The target is an RHS repeat protein from Escherichia coli.

Target sequence: MEYGPFDLPVARTDGEGHRWWYRYDKDTLQLTEVINPQGESYLYVLDNCGRVTEERDWGGVVWRYRYDADGLCTARVNGLEETILYSRDAAGRLAEVITPEGKTQYAYDKSGRLTGIFSPDGISQRTGYDERGRVNVTTQGRRAGKDHQKFTFCTK

Starting binder sequence: MERKLPFRVFDENGNRIPELLEARSIEEALEKLKKYSGEEVAIIEESKNTYIVFVGGKIYHIDLPKR

The predicted pose of the binder on its target:
Amino acid sequence: MEYGPFDLPVARTDGEGHRWWYRYDKDTLQLTEVINPQGESYLYVLDNCGRVTEERDWGGVVWRYRYDADGLCTARVNGLEETILYSRDAAGRLAEVITPEGKTQYAYDKSGRLTGIFSPDGISQRTGYDERGRVNVTTQGRRAGKDHQKFTFCTK
Amino acid sequence: MERKLPFRVFDENGNRIPELLEARSIEEALEKLKKYSGEEVAIIEESKNTYIVFVGGKIYHIDLPKR
């Protein structure tokens, strides 16, 4: 990783030797552009608070984001007119995500860690944690208390 | 030739994190997310356009890249 002013990454060579470039807003120092090895630009549009309100990917697909008064995202809309809505609990944690596929609901423990995911089809997943707060168990079952353990790790 | 595409990351509040996981697959993107976060990472659920992922006990969403 190559760094410019303010210790911001400005260029990277990936594991295949290809070059990536990064550009930033001169005032906020927030990322506004990622240039891929083909020279295509991924663009970000920021609001007054430095939050991403719009982005254009390398394929030209535009995504737009809406935020509430507390700065939490309430909706995202992709360039294919798919809308994803977010609702939150009293603590501001993500409680529901509504997509064209349906509504997914989330449950948390007292420390704010995710303990359950409930899909629109009635399928649920529950998660367990070890003493260090790492995920050590994920169970899948129906809402009526039948559980099945499932783990997927990003390795290899 | 298959090129790397951006996997868009959304934090536990659904907020867009500008970090881009340039990868050819979700598996490679998750390896990069593990390096970036320093946390254990696990897929909890896969939809056709989005993965629900644990990162250190918090829910992140990763959108599949568009063409």

All structures and binding changes described here are a computer model's predictions, not experimental observations.

## Mutant 1: position 4

The first edit to the binder is phenylalanine in place of Lys4, a loop residue that only grazes the target's Asp14, Glu16, Trp20 and Trp58. Computed binding goes up sharply, and this mutant becomes the parent, the design on which further edits are made. The new ring rests against the target's Arg12, Asp14 and Trp20, and the binder settles into a different position. A flat, hydrophobic side chain probably covers this patch better than a flexible, charged one.

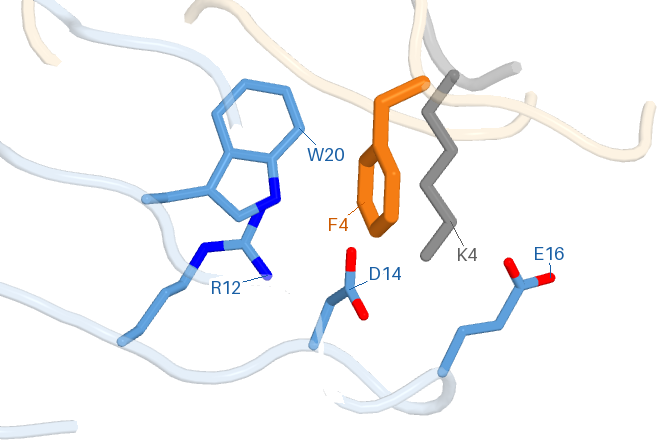
Phenylalanine (orange) in place of Lys4 (gray), with the target's Arg12, Asp14, Glu16 and Trp20 (blue). Each close-up shows one of several predicted models, with close polar atoms joined by dashes; the discussion ignores those that don't recur across predictions.

## Mutant 2: positions 4, 21, 44 and 54

This mutant has lysine in place of Phe4, serine in place of Leu21, threonine in place of Ile44 and arginine in place of Phe54. On the target, Phe4 covers the Trp20 patch, Leu21 meets Val34, Tyr42 and Trp58, Ile44 meets Ile117 and Gln125, and Phe54 meets Leu114, Tyr129 and Val135.

The set is predicted to be very harmful and is discarded. The model finds no reliable placement for the binder. Making so many hydrophobic anchors polar is the likely cause, though their separate effects are unknown.

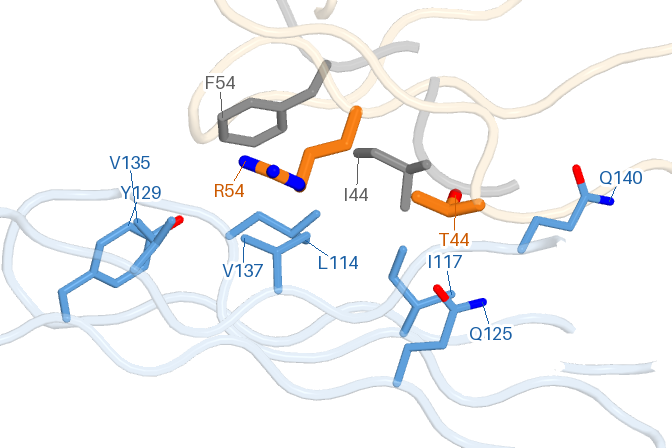
Threonine in place of Ile44 and arginine in place of Phe54, with target residues including Leu114, Ile117 and Val135.

## Mutant 3: position 1

The binder's first residue has no lasting contact with the target. With glycine in place of Met1, computed binding goes down steeply, so methionine stays. Glycine makes no lasting contact either, but the binder's nearby Phe4 leaves the target's Arg12 and Asp14 and picks up His18. A more flexible chain end may unsettle that ring, although the contacts do not clearly account for so large a drop.

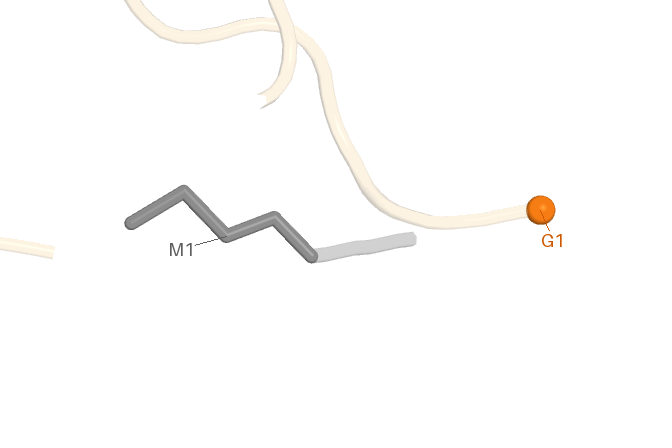
Glycine in place of Met1, with the old binder overlaid on the new pose and no target residue near enough to draw.

## Mutant 4: positions 40, 45, 50 and 63

Here the binder receives glycine in place of Glu40, leucine in place of Glu45, glutamate in place of Thr50 and glutamine in place of Asp63. Glu40 brushes the target's Lys156, Glu45 hydrogen-bonds to its Ser119, Thr50 has no stable partner, and Asp63 forms a salt bridge with its Arg76.

Computed binding hardly moves, and the parent is kept. Leu45 lies against the target's Ile117, Gln125 and His148, Gln63 meets its Trp63, and Glu50 takes over the bridge to Arg76. Gains and losses may simply cancel.

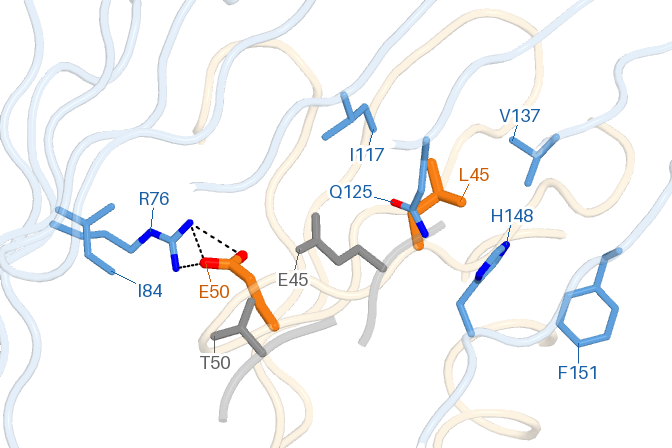
Leucine in place of Glu45 and glutamate in place of Thr50, with target residues including Arg76, Ile117, Gln125 and His148.

## Mutant 5: position 15

The edit is histidine in place of Asn15, a loop residue lying against the target's Arg51. It is predicted to be helpful and is carried forward. Histidine keeps that contact, reaches the target's Tyr67 and hydrogen-bonds to the backbone of its Gly71. A somewhat larger polar side chain seems to span this site better.

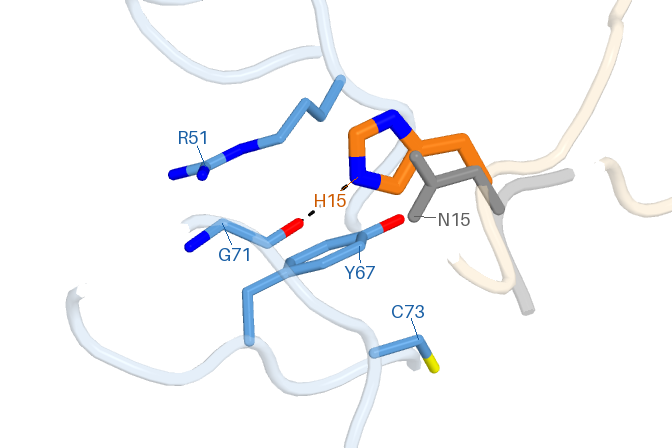
Histidine in place of Asn15, with the target's Arg51, Tyr67, Gly71 and Cys73.

## Mutant 6: position 57

Next comes arginine in place of Gly57, in a binder loop where the glycine holds no regular contact with the target. Computed binding goes down a long way, and the edit is set aside. The arginine touches the target's Gly133, close to its Arg113, and the binder moves. Charge repulsion or the added bulk may be responsible in this setting.

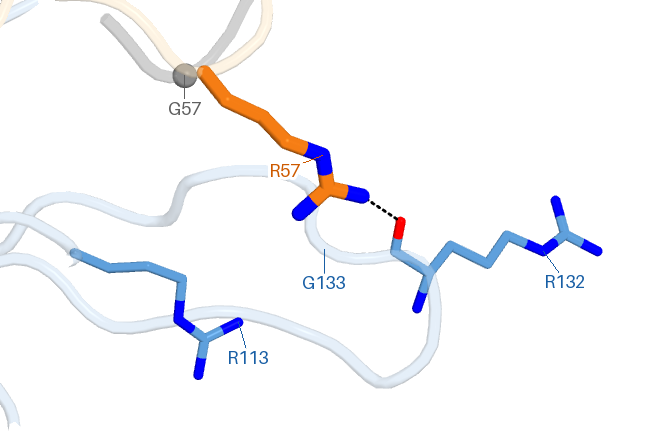
Arginine in place of Gly57, with the target's Arg113, Arg132 and Gly133.

## Mutant 7: positions 13, 45, 54 and 57

This mutant combines arginine in place of Asn13, lysine in place of Glu45, leucine in place of Phe54 and arginine in place of Gly57. On the target, Asn13 touches Leu72 and pairs backbones with Cys73, Glu45 contacts Ile117, Ser119 and Gln125, and Phe54 meets Leu114, Tyr129 and Val135. Gly57 has no partner.

Computed binding goes up, and the whole set enters the parent. Arg13 adds hydrogen bonds to the target's Asp70 backbone and Arg88, Lys45 keeps the bond to Ser119, and Leu54 retains only Val135. The binder's neighboring Ile44 now reaches the target's Thr127 and Val135, perhaps using room left by the phenylalanine.

Arg57 is still beside the target's Arg113 but now hydrogen-bonds to its Ser111, so the earlier penalty appears to depend on context. No one edit can be credited with the gain.

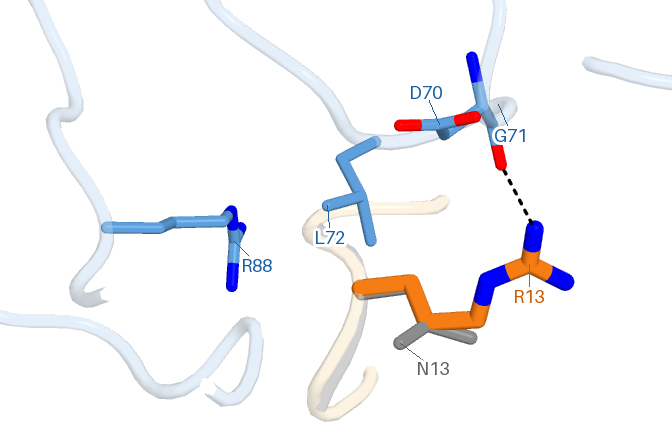
Arginine in place of Asn13, with the target's Asp70, Gly71, Leu72 and Arg88.

## Mutant 8: position 19

The binder's loop residue Glu19 just skims the target's Leu31. Serine in place of Glu19 is predicted to be harmless, with no advantage over the parent, which stays. Serine makes the same faint contact, suggesting that neither length nor charge matters much here.

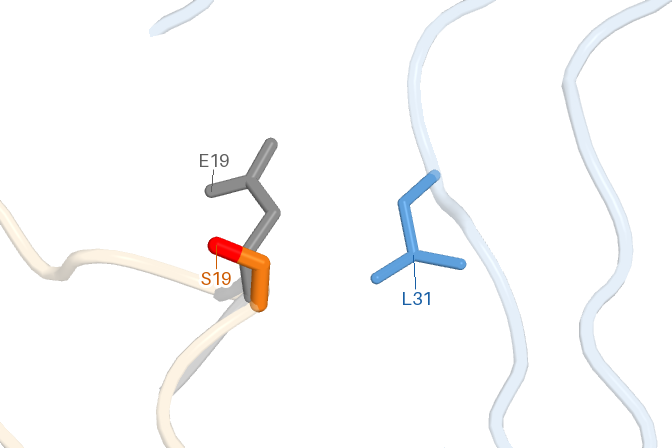
Serine in place of Glu19, with the target's Leu31.

## Mutant 9: position 4

This mutant carries valine in place of Phe4, whose ring lies against the target's Asp14 and Trp20. Computed binding goes down, and phenylalanine is retained. Valine loses both partners and only brushes the target's Trp58, while the binder's Arg8 loses its polar bonds. Hydrophobic character alone seems insufficient at position 4, where a short, branched side chain cannot cover the same surface as a ring.

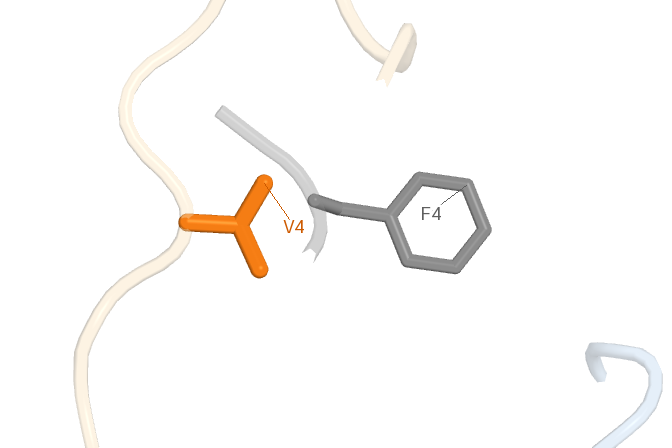
Valine in place of Phe4, with the old binder overlaid on the new pose and no target residue within drawing range.

## Mutant 10: position 40

Arginine in place of Glu40 reverses the charge of a binder loop residue that forms a salt bridge with the target's Lys156. Computed binding stays about level, so the parent stands. The arginine lies against the target's Arg134 instead. The lost bridge is probably worth little, as is common for charge pairs exposed to water.

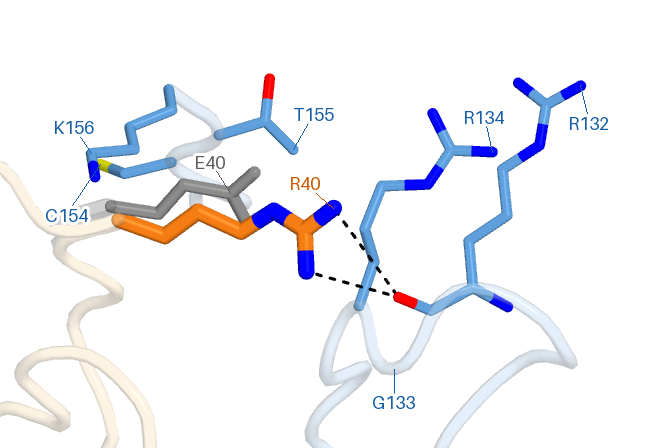
Arginine in place of Glu40, with target residues including Arg134 and Lys156.

## Mutant 11: positions 5, 12, 13 and 59

The edits are methionine in place of Leu5, lysine in place of Glu12, lysine in place of Arg13 and valine in place of Ile59. On the target, Leu5 grazes Trp58, the Glu12 backbone bonds to Arg88, and Arg13 contacts Asp70, Leu72, Cys73 and Arg88. Ile59, on a strand, nestles against the target's Tyr106, Tyr108 and Leu114.

Together they are predicted to be strongly harmful, and none is kept. Met5 and Lys12 preserve the old contacts, Lys13 loses the bond to Asp70, and Val59 loses both tyrosines. Poorer filling of that aromatic site is a plausible cause, as is added positive charge near the target's Arg88, but neither is tested alone.

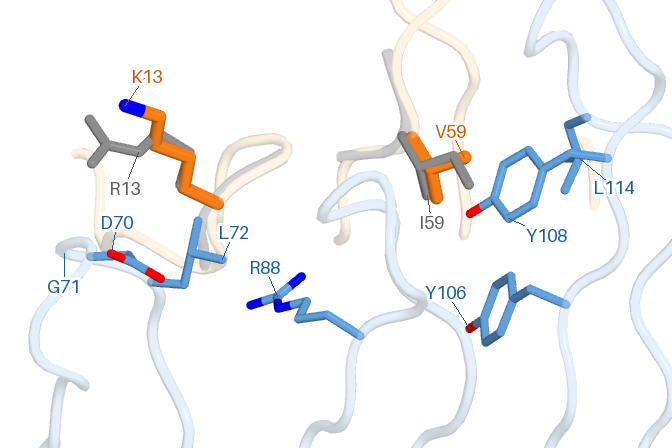
Lysine in place of Arg13 and valine in place of Ile59, with target residues including Asp70, Tyr106, Tyr108 and Leu114.

## Mutant 12: position 57

The binder now takes glutamine in place of Arg57, which hydrogen-bonds to the target's Ser111 and lies against its Arg113. The edit is predicted to be harmless but no improvement, and arginine remains. Glutamine still touches Arg113, without the charge repulsion or the bonds to Ser111. These losses may offset each other, and the parent does not seem to depend on arginine here.

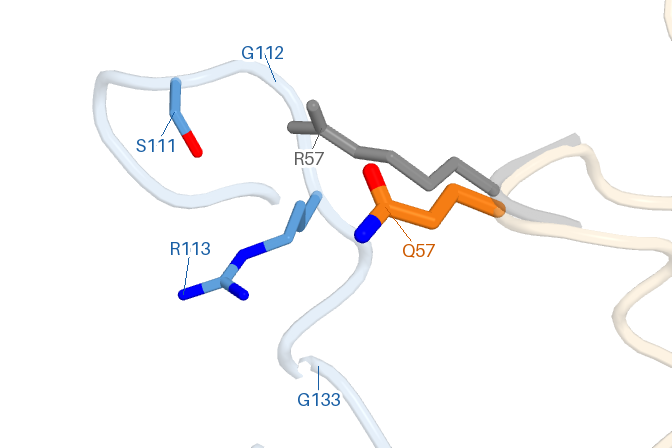
Glutamine in place of Arg57, with the target's Ser111, Gly112, Arg113 and Gly133.

## Mutant 13: position 40

Glutamine in place of Glu40 neutralizes the binder's partner for the target's Lys156. Computed binding is essentially unchanged, as is the parent. Glutamine makes only a glancing contact with the lysine, again suggesting a dispensable bridge. The binder's Arg8 also loses its salt bridges to the target's Glu55 and Asp57, at no evident cost.

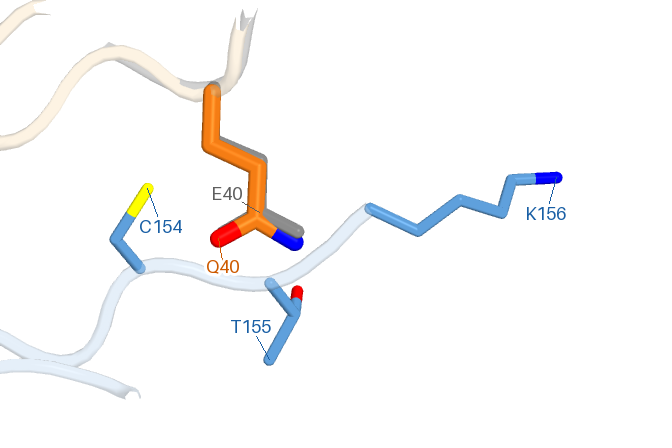
Glutamine in place of Glu40, with the target's Cys154, Thr155 and Lys156.

## Mutant 14: position 15

Here the edit is glutamine in place of His15, which touches the target's Arg51 and Tyr67 and bonds to its Gly71 backbone. Computed binding holds steady, and histidine stays. Glutamine reproduces all of these contacts. Both residues reach farther than the original asparagine, so length and a hydrogen-bond donor probably matter more than a ring.

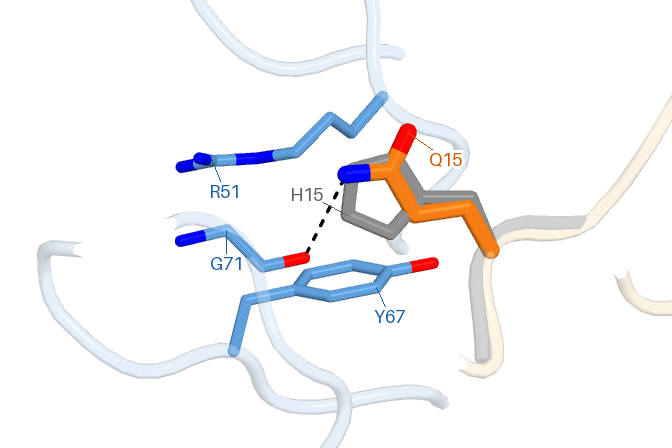
Glutamine in place of His15, with the target's Arg51, Tyr67 and Gly71.

## Mutant 15: positions 19, 22, 44 and 63

This mutant has aspartate in place of Glu19, proline in place of Glu22, alanine in place of Ile44 and leucine in place of Asp63. On the target, Glu19 skims Leu31, Glu22 engages Arg12, Trp20 and Tyr22, and Asp63 pairs with Arg76. The strand residue Ile44 sits among the target's Leu114, Ile117, Thr127, Val135 and Val137.

Computed binding goes down heavily, and the mutant is dropped. Ala44 scarcely reaches its hydrophobic site, Pro22 exchanges its partners for the target's Trp58, and Leu63 touches Arg76 without a salt bridge. Asp19 gains a backbone bond to the target's Tyr44, while the binder's Arg16 and Pro18 lose their bonds to it. The emptied site and the disturbed loop could both contribute.

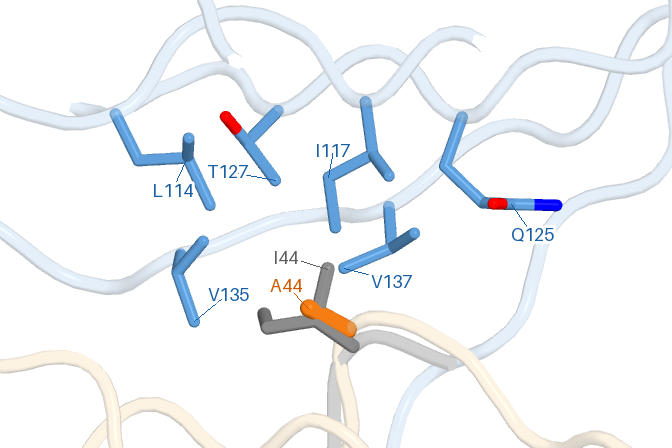
Alanine in place of Ile44, with the target's Leu114, Ile117, Gln125, Thr127, Val135 and Val137.

## Mutant 16: position 13

The binder's Arg13 touches the target's Leu72, bonds to its Asp70 backbone, and uses its own backbone to hold Cys73 and Arg88. Glutamate in place of Arg13 is predicted to be harmless, leaving the parent as it is. Only the bond to Asp70 disappears. This position probably works mainly through its backbone, and loss of the same bond is unlikely to explain mutant 11.

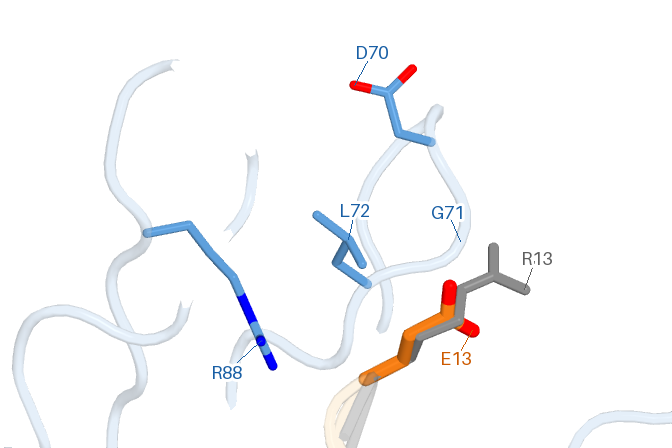
Glutamate in place of Arg13, with the target's Asp70, Gly71, Leu72 and Arg88.

## Mutant 17: position 61

The edit is methionine in place of His61, a strand residue hydrogen-bonded to the target's Tyr106. Computed binding shows no real change, and the edit is not adopted. Methionine lies against the target's Tyr86, so nonpolar contact may compensate for the lost bond. The binder's Arg8 again gives up its polar bonds without apparent penalty.

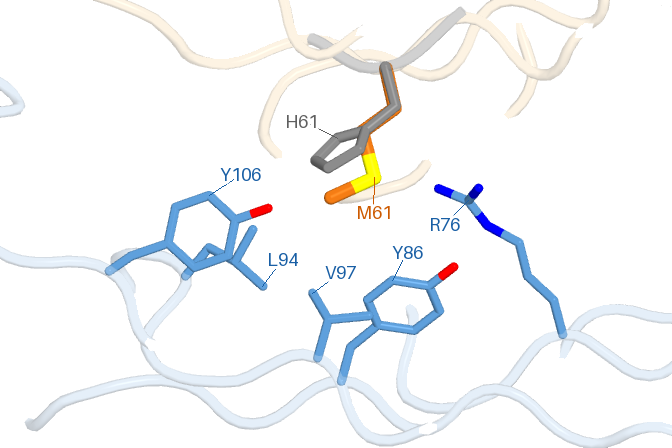
Methionine in place of His61, with target residues including Tyr86 and Tyr106.

## Mutant 18: positions 4, 12, 21 and 22

The binder receives tyrosine in place of Phe4, threonine in place of Glu12, phenylalanine in place of Leu21 and isoleucine in place of Glu22. On the target, Phe4 covers Asp14 and Trp20, Glu12 bonds to Arg88, Leu21 meets Val34, Tyr42 and Trp58, and Glu22 engages Arg12, Trp20 and Tyr22.

The combination is predicted to be very harmful, and the parent is kept. Tyr4 and Thr12 preserve their predecessors' contacts, but Phe21 loses its hold on the target. Ile22 touches the target's Trp20 and Trp58 while forfeiting the salt bridge to Arg12 and the hydrogen bond to Tyr22. Positions 21 and 22 are therefore the likelier causes, though neither is isolated.

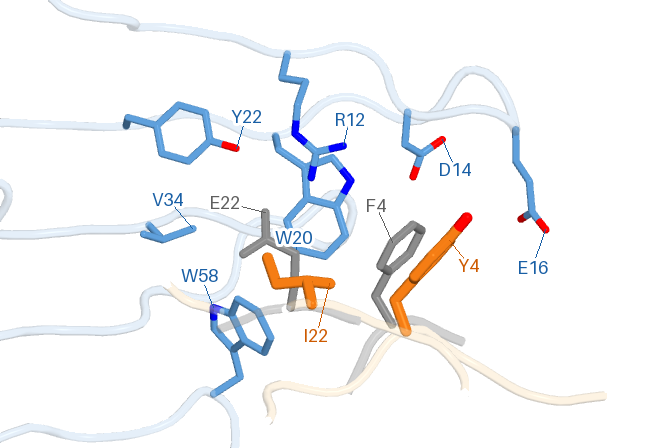
Isoleucine in place of Glu22 and tyrosine in place of Phe4, with target residues including Arg12, Asp14, Trp20, Tyr22 and Trp58.

## Mutant 19: position 8

This mutant has serine in place of Arg8, a strand residue that forms salt bridges with the target's Glu55 and Asp57, hydrogen-bonds to its Tyr42 and lies against its Trp63. Computed binding goes down sharply, so arginine stays. Serine makes no lasting contact, and the binder is displaced. Since mutants 13 and 17 tolerate losing the salt bridges, the long side chain's contact with Trp63 may matter as much as its charge.

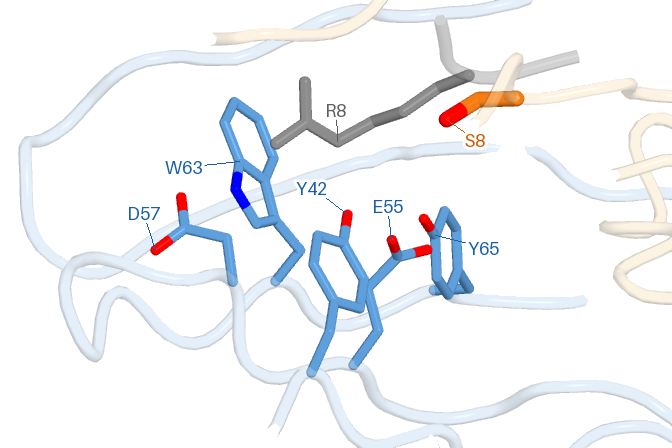
Serine in place of Arg8, with the target's Tyr42, Glu55, Asp57, Trp63 and Tyr65.

## What the predictions favor

The best design is mutant 7, which differs from the start by Phe4, Arg13, His15, Lys45, Leu54 and Arg57. Its computed binding is far above that of the starting binder, and its interface is modelled with confidence.

Final binder sequence: MERFLPFRVFDERGHRIPELLEARSIEEALEKLKKYSGEEVAIIKESKNTYIVLVGRKIYHIDLPKR

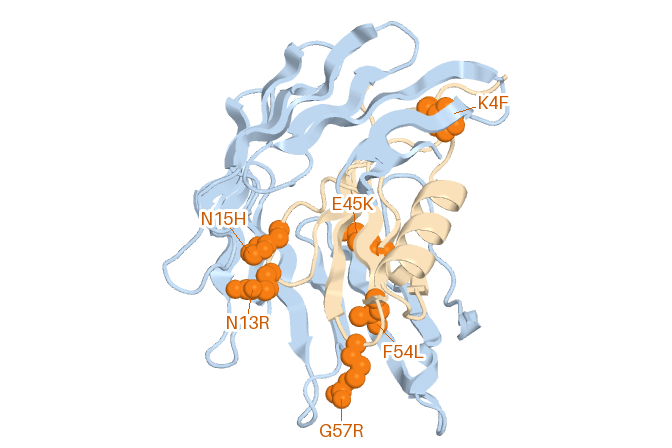
The final complex, with the target in pale blue, the binder in pale orange and side chains that differ from the start as orange spheres.

The clearest predicted preferences come from single edits. They favor an aromatic ring at binder position 4 against the target's Trp20, arginine at position 8 by its Trp63 and neighboring acids, and histidine or glutamine at position 15 to reach its Tyr67 and Gly71.

Combined edits suggest, less directly, keeping Leu21 against the target's Val34, Tyr42 and Trp58, Glu22 by its Arg12, and isoleucines at positions 44 and 59 on the hydrophobic surface around its Leu114. The binder's Phe10, Arg16 and Pro18 also line the interface but are untested. Positions 13, 19, 40 and 61 tolerate quite different side chains, while arginine at 57 depends on its surroundings.

The predictions argue against glycine at position 1, short side chains at 4 and 8, and edits that shrink the hydrophobic anchors or make them polar.